# Interface edits in a minibinder against formylmethanofuran dehydrogenase subunit E

The target is formylmethanofuran dehydrogenase subunit E from Carboxydocella.

Target sequence: MCTELTPWERVVQFHGHVCPGIAAGYRVAMRMLQELGRQYPPGDECIIRAGKRFCGLDALQLLLGATYGKGNLQVEAEDRYHFELSLPGQSLRIELELTPRLAVYEEQWQQLFQEKLSPVKNGRKSEIIAEMVELAQQVMDLEDEEFFLKVETRQE

Starting binder: SESLAEVQAEFRRVIEAFERDGAKTAEHRELARDLMHDYAQGEFDDRERIRRVIRILRRLIERAQQ

The predicted pose of the binder on its target:
Amino acid sequence: MCTELTPWERVVQFHGHVCPGIAAGYRVAMRMLQELGRQYPPGDECIIRAGKRFCGLDALQLLLGATYGKGNLQVEAEDRYHFELSLPGQSLRIELELTPRLAVYEEQWQQLFQEKLSPVKNGRKSEIIAEMVELAQQVMDLEDEEFFLKVETRQE
Amino acid sequence: SESLAEVQAEFRRVIEAFERDGAKTAEHRELARDLMHDYAQGEFDDRERIRRVIRILRRLIERAQQ
Repeated sequence: MCTELTPWERVVQFHGHVCPGIAAGYRVAMRMLQELGRQYPPGDECIIRAGKRFCGLDALQLLLGATYGKGNLQVEAEDRYHFELSLPGQSLRIELELTPRLAVYEEQWQQLFQEKLSPVKNGRKSEIIAEMVELAQQVMDLEDEEFFLKVETRQE
Repeated sequence: SESLAEVQAEFRRVIEAFERDGAKTAEHRELARDLMHDYAQGEFDDRERIRRVIRILRRLIERAQQ
């Protein structure tokens, strides 16, 4: 019997970890699908420009079909959580910008991850894992108004 | 309650509730097992650290019920 994974479960399985970056990328991908009015990835039809290389790009690749290898995921060195999806064949453009607070969540997760790699007592290790899980959940729980600084959809 | 023993007893109950009602992913189930193991080994002897993890688990349980 085949059990179908949710989009979130597929992203986590593909990425291999739960972290704030992948939670944010998941939310970006789901919001883009919402703005497109569809439930399936645009795939080869789209070009995505991302302003920052981070774990969340894995969610964009998996759920939207914009991949580094195909060249339709283009990453710029702007150091901003900024994303633009273009469907040139439909003259459609979606622009998203995320709260810079995300960088704080990512940094805190990385510090905990590094502490987990050090020699710590077992009780601290499971505590660290709980804290890392909570950081990713907090990114999932941010209200749209706090998480998305900008959402623009334009059709020309 | 404020005593260490009372906080530890609450922690055990919350870990069990998390395993039962909140651990929806393989990662959550592994966390529940690790916490219960560490609890049984006496690794949790700081009330403030215990309270912090309790808050995390309760939030995860609440989230799983939505």

Every structure and outcome here is a computed view of the interface, not a laboratory measurement.

## Helix 2 and the adjoining loops

In trial 1, E27V+H28Q is predicted to outperform the starting binder and becomes the current lead. On binder helix 2, Glu27 lay against target Val133, whereas Val27 meets target Val12 and Val18, a plausible match of nonpolar side chains. Binder Gln28, like the histidine before it, only grazes the target, and binder Glu43 gains a hydrogen bond to the backbone of target Gly123. Neither edit can be credited alone.

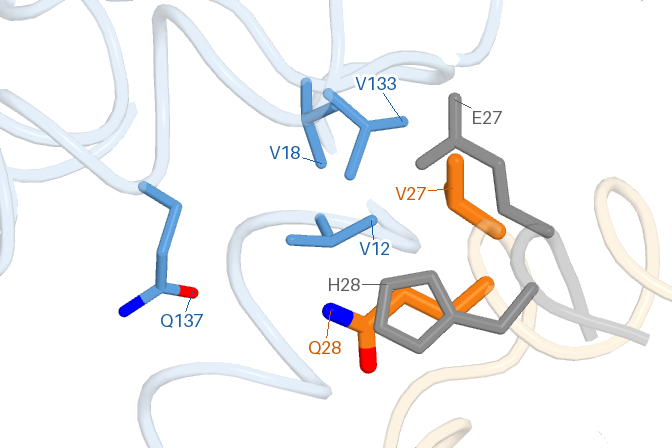
E27V+H28Q near target Val12, Val18, Val133 and Gln137, with old side chains gray, new ones orange and target residues blue. Here and below, any dashes link polar atoms that lie close in one sampled model; some don't hold up in repeat predictions, and the text doesn't count them.

If the binder takes on E43R+F44V+R52F (trial 2), its engagement is expected to be severely impaired, so the current lead stays. No reliable bound arrangement emerges. The edits reverse the charge of binder Glu43, shrink the side chain covering target Gly123, and remove the arginine that paired with target Glu127 and Glu131. Any of these could be responsible.

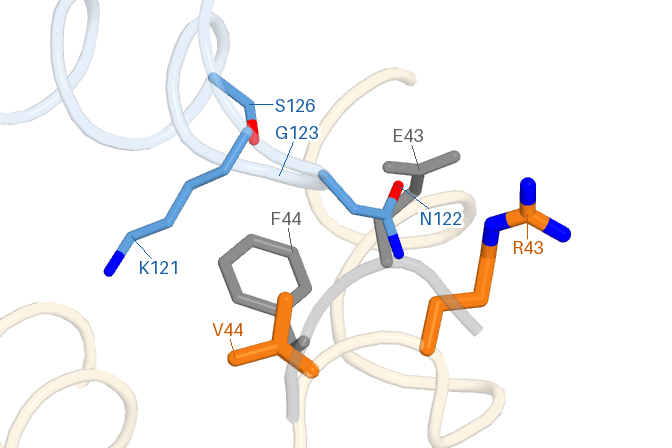
E43R+F44V beside target Lys121, Asn122, Gly123 and Ser126.

Predicted affinity after T25H+L31F+E43T (trial 3) is sharply reduced, and the edits are dropped. The variant's placement is uncertain. Binder Thr25 was peripheral, but Leu31 sat against target Ile129, Ala130 and Val133, where a rigid ring may fit poorly. Threonine at binder position 43 may also miss the hydrogen bond to target Gly123.

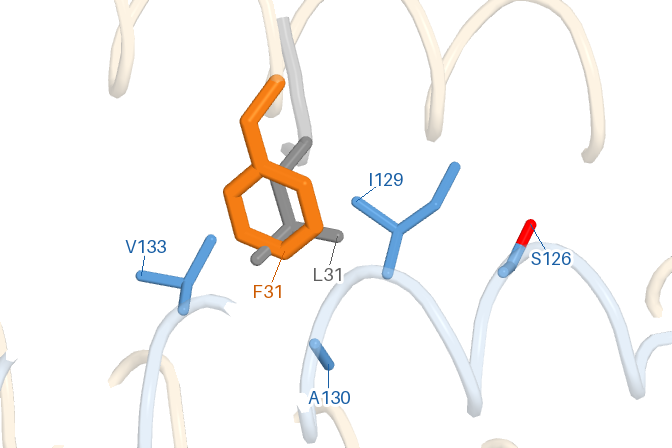
L31F beside target Ser126, Ile129, Ala130 and Val133.

The modelled effect of D38Q+F44N (trial 4) is a large loss of engagement relative to the current lead, which is retained. Binder Asp38 and Phe44 both rested on target Gly123, and the aspartate hydrogen-bonded to target Ser126. The new contacts cannot be assigned, but glutamine may be too long for that bond, and asparagine offers little of the ring's packing surface.

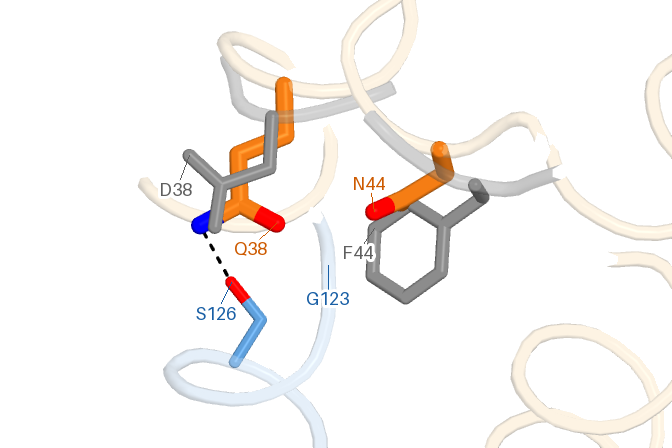
D38Q+F44N with target Gly123 and Ser126.

## Helix 3 and the target's acidic residues

In trial 5, E43G+R49K+I56L is predicted to fall far short of the current lead and is discarded. It finds no settled position on the target. Binder Arg49 had formed a salt bridge with target Glu127, and binder Ile56 had contacted target Ala130, Glu131 and Glu134. Both replacements keep the chemical class but alter shape, while glycine may loosen the binder's loop.

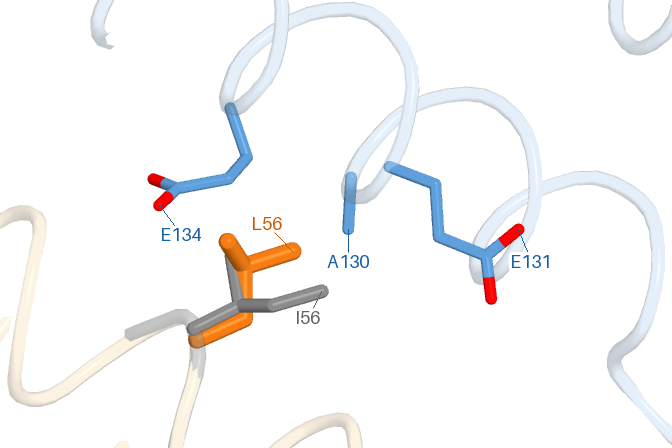
I56L, overlaid on the earlier design's pose, with target Ala130, Glu131 and Glu134.

With L31V+D38S+R63Y (trial 6), engagement is expected to be greatly impaired, and the current lead stands. The complex is too uncertain to read. Tyrosine cannot reproduce the salt bridges from binder Arg63 to target Glu134 and Asp141, and the shorter side chains at binder positions 31 and 38 may not reach all their former partners.

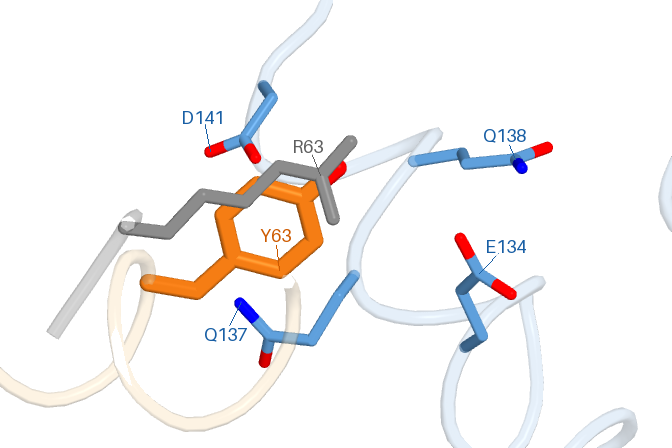
R63Y near target Glu134, Gln137, Gln138 and Asp141.

Computed affinity after A26L+V53T+E62A (trial 7) is improved, making this the current lead. Binder positions 26 and 62 have no consistent target contact before or after. Binder Val53 pressed against target Glu127, whereas threonine only brushes target Glu127 and Ala130. Elsewhere, binder Asp45 gains a salt bridge to target Lys121, and binder Arg52 settles against target Glu131. A hydroxyl may suit the acidic surroundings, but contacts at the edited sites do not explain the gain.

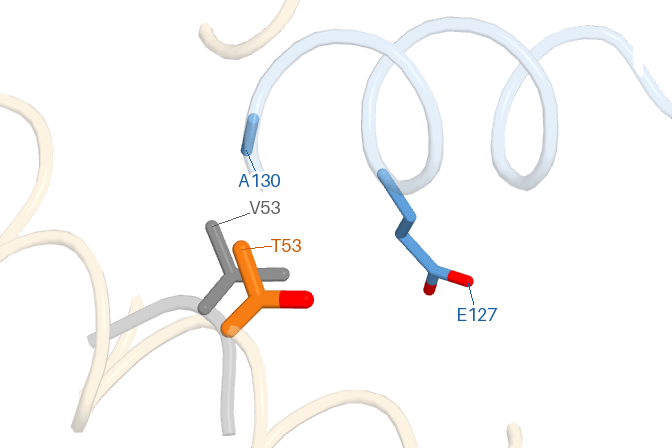
V53T with target Glu127 and Ala130.

The predicted effect of L31F+R49K+R52Y (trial 8) is much weaker engagement, and none of these edits is kept. No dependable binding mode is found. Tyrosine removes the charge that paired binder Arg52 with target Glu131. L31F and R49K each appear in a losing set for the second time, which casts suspicion on both without isolating either.

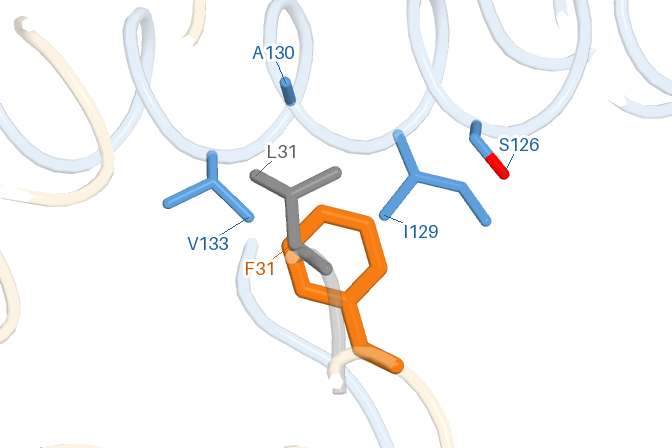
L31F among target Ser126, Ile129, Ala130 and Val133.

## Around target Ser126, Ala130 and Val133

In trial 9, D21Y+M36A+L60F is predicted to outperform the current lead and replaces it. On binder helix 3, Leu60 touched target Val133 and Gln137, while the phenylalanine lies against target Val133 and Glu134. Binder Leu31 adds contact with target Ser126, and binder Arg63 loses packing against target Asp141 but keeps the salt bridge. The ring may cover the target's valine better, although binder positions 21 and 36, which have no lasting target contact, could contribute indirectly.

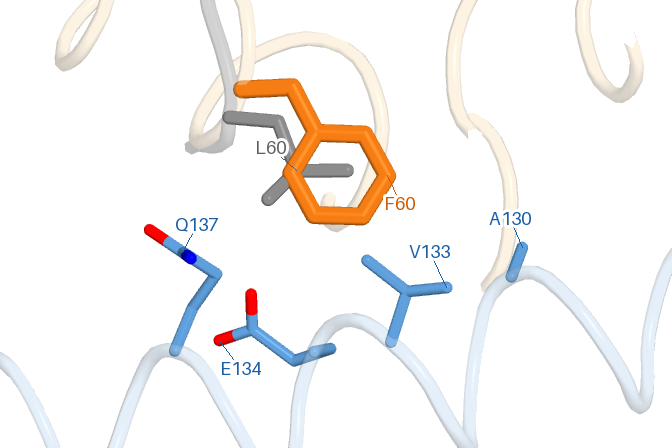
L60F with target Ala130, Val133, Glu134 and Gln137.

If the binder takes on L31T+D45T (trial 10), its engagement is predicted to be impaired, so the pair is set aside. Binder Thr31 still reaches target Ile129 and Ala130 but not Ser126, and binder Thr45 loses the salt bridge to target Lys121. Binder Arg52 also stops packing against target Glu131. New contacts with target Asn122 and Gln137 apparently do not compensate.

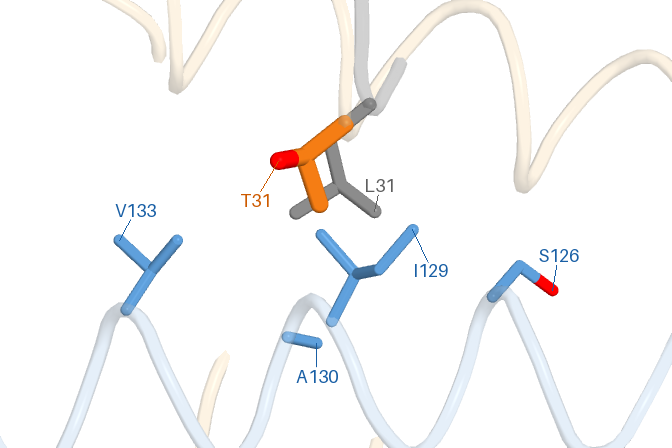
L31T near target Ser126, Ile129, Ala130 and Val133.

Modelled affinity after V27L+L35H+D38T (trial 11) is greatly reduced, leaving the current lead in place. The binder shifts, and its residue 27 moves from target Val18 to Ile129 and Val133. Binder His35 loses leucine's contact with target Ser126, and binder Thr38 hydrogen-bonds to the backbone of target Gly123 instead of that serine. Binder Glu43 releases the glycine. New polar links, from binder Glu30 to target Lys116 and binder Asp34 to target Ser126, seem a poor exchange for the original fit.

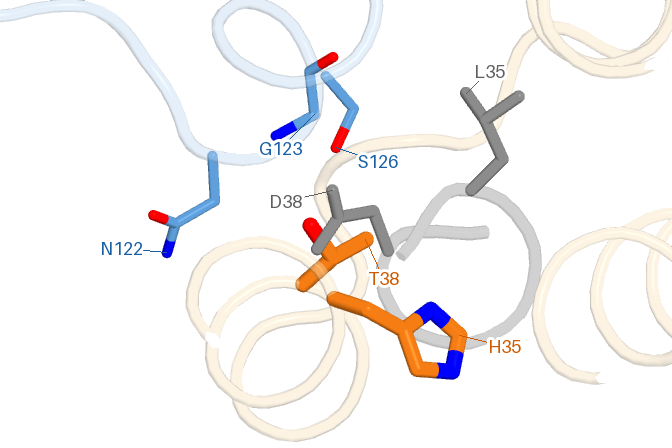
L35H+D38T with target Asn122, Gly123 and Ser126.

The computed effect of L31I+F60I (trial 12) is a steep drop in engagement, and both edits are rejected. Binder Ile31 trades target Ser126 for Val133, binder Ile60 leaves target Val133 and only skims Glu134, and binder Ile56 loses target Ala130. Both sites remain hydrophobic, which suggests that size and shape matter too.

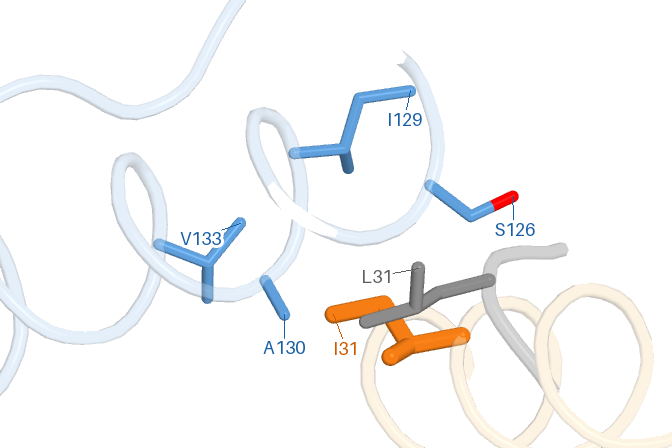
L31I beside target Ser126, Ile129, Ala130 and Val133.

## The loop at target Gly123 and its flanking helices

In trial 13, E43D+R49M+I50L is predicted to underperform the current lead and is not carried forward. Binder Asp43 preserves the hydrogen bond to target Gly123, and binder position 50 loses only a marginal contact. Binder Met49 still lies against target Arg124 and Glu127, removing a like-charge pairing with the first but also the salt bridge to the second. That loss may contribute, even though binder Arg52 now bridges to target Glu127. Binder Phe44 and Arg52 also give up some packing.

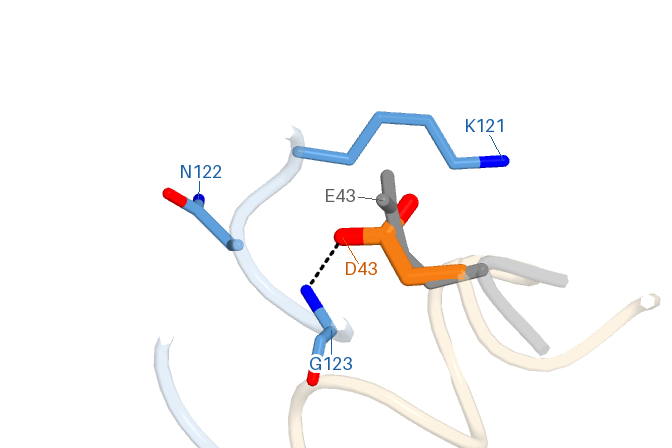
E43D with target Lys121, Asn122 and Gly123.

With L31R+E43P+R63H (trial 14), engagement is expected to be severely impaired, and the current lead holds. The variant cannot be placed with confidence. Arginine would bring charge to nonpolar target Ile129 and Ala130, proline may distort the binder's loop, and mostly neutral histidine is unlikely to sustain salt bridges to target Glu134 and Asp141.

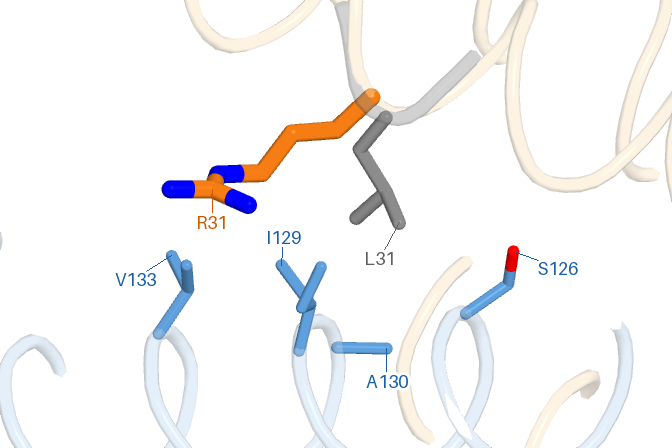
L31R, overlaid on the earlier design's pose, with target Ser126, Ile129, Ala130 and Val133.

Predicted affinity after L31M+F44Y+T53R (trial 15) is far lower, so these edits are also left behind. The new contacts are unresolved. Methionine may fit the leucine's site less snugly, tyrosine adds a hydroxyl to a ring that lay against target Gly123 and Glu127, and arginine may crowd a site where threonine scarcely met the target.

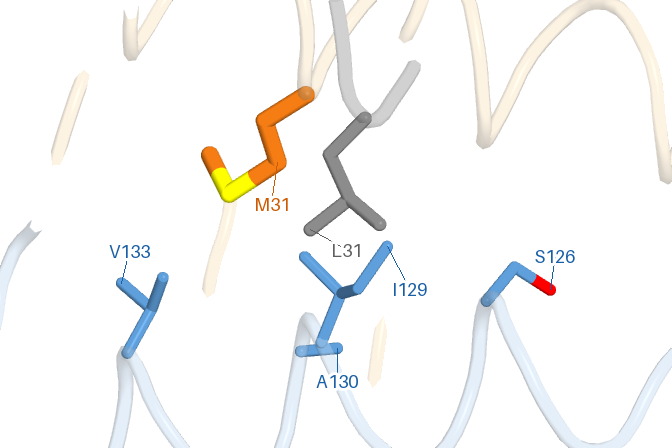
L31M near target Ser126, Ile129, Ala130 and Val133.

The modelled effect of D38A+I56A (trial 16) is strongly reduced engagement relative to the current lead, which is kept. No trustworthy arrangement is obtained. The alanines remove the group that hydrogen-bonded to target Ser126 and most of the side chain spanning target Ala130, Glu131 and Glu134, plausibly depriving both contacting helices of support.

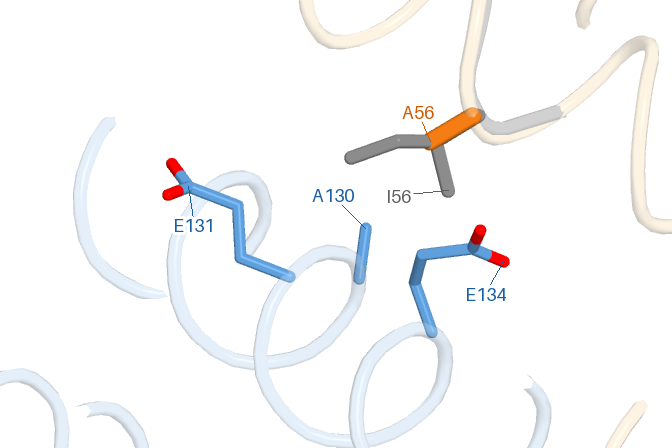
I56A, overlaid on the earlier design's pose, with target Ala130, Glu131 and Glu134.

## The interface as a whole

The best design comes from trial 9 and carries D21Y+A26L+E27V+H28Q+M36A+V53T+L60F+E62A. It is predicted to engage the target far better than the starting binder, through a confidently modelled interface.

Final binder: SESLAEVQAEFRRVIEAFERYGAKTLVQRELARDLAHDYAQGEFDDRERIRRTIRILRRFIARAQQ

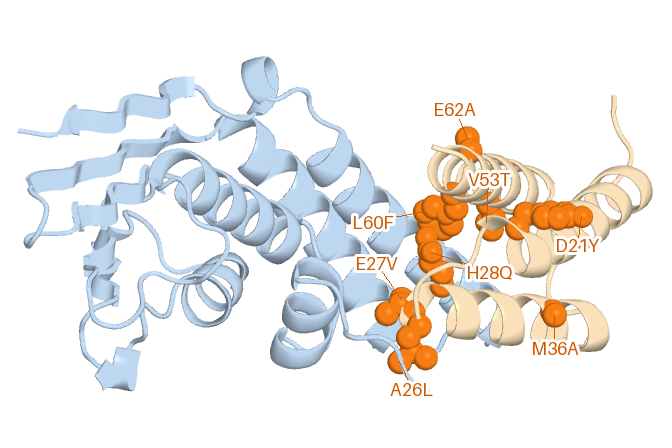
The final complex, with the target pale blue, the binder pale orange and side chains that differ from the start as orange spheres.

The predictions favor a nonpolar center along the target helix from Ser126 to Glu134, supplied by binder Leu31, Leu35, Ile56 and the aromatic Phe60, with the small binder Val27 meeting target Val18. At one end they favor hydrogen-bond acceptors: binder Asp38 for target Ser126, and an acidic binder residue 43 for the backbone of target Gly123, which binder Phe44 also covers. They also favor complementary charges, with binder Asp45 facing target Lys121, and binder Arg49, Arg52, Arg59 and Arg63 following target Glu127, Glu131, Glu134 and Asp141.

The predictions disfavor replacing binder Leu31, Asp38, Phe44 or Ile56, even with similar residues, as well as remodelling the loop or giving up the arginines' salt bridges. Every trial combines edits, so these preferences remain inferences about individual positions. All the predicted gains leave that framework intact while changing residues around it.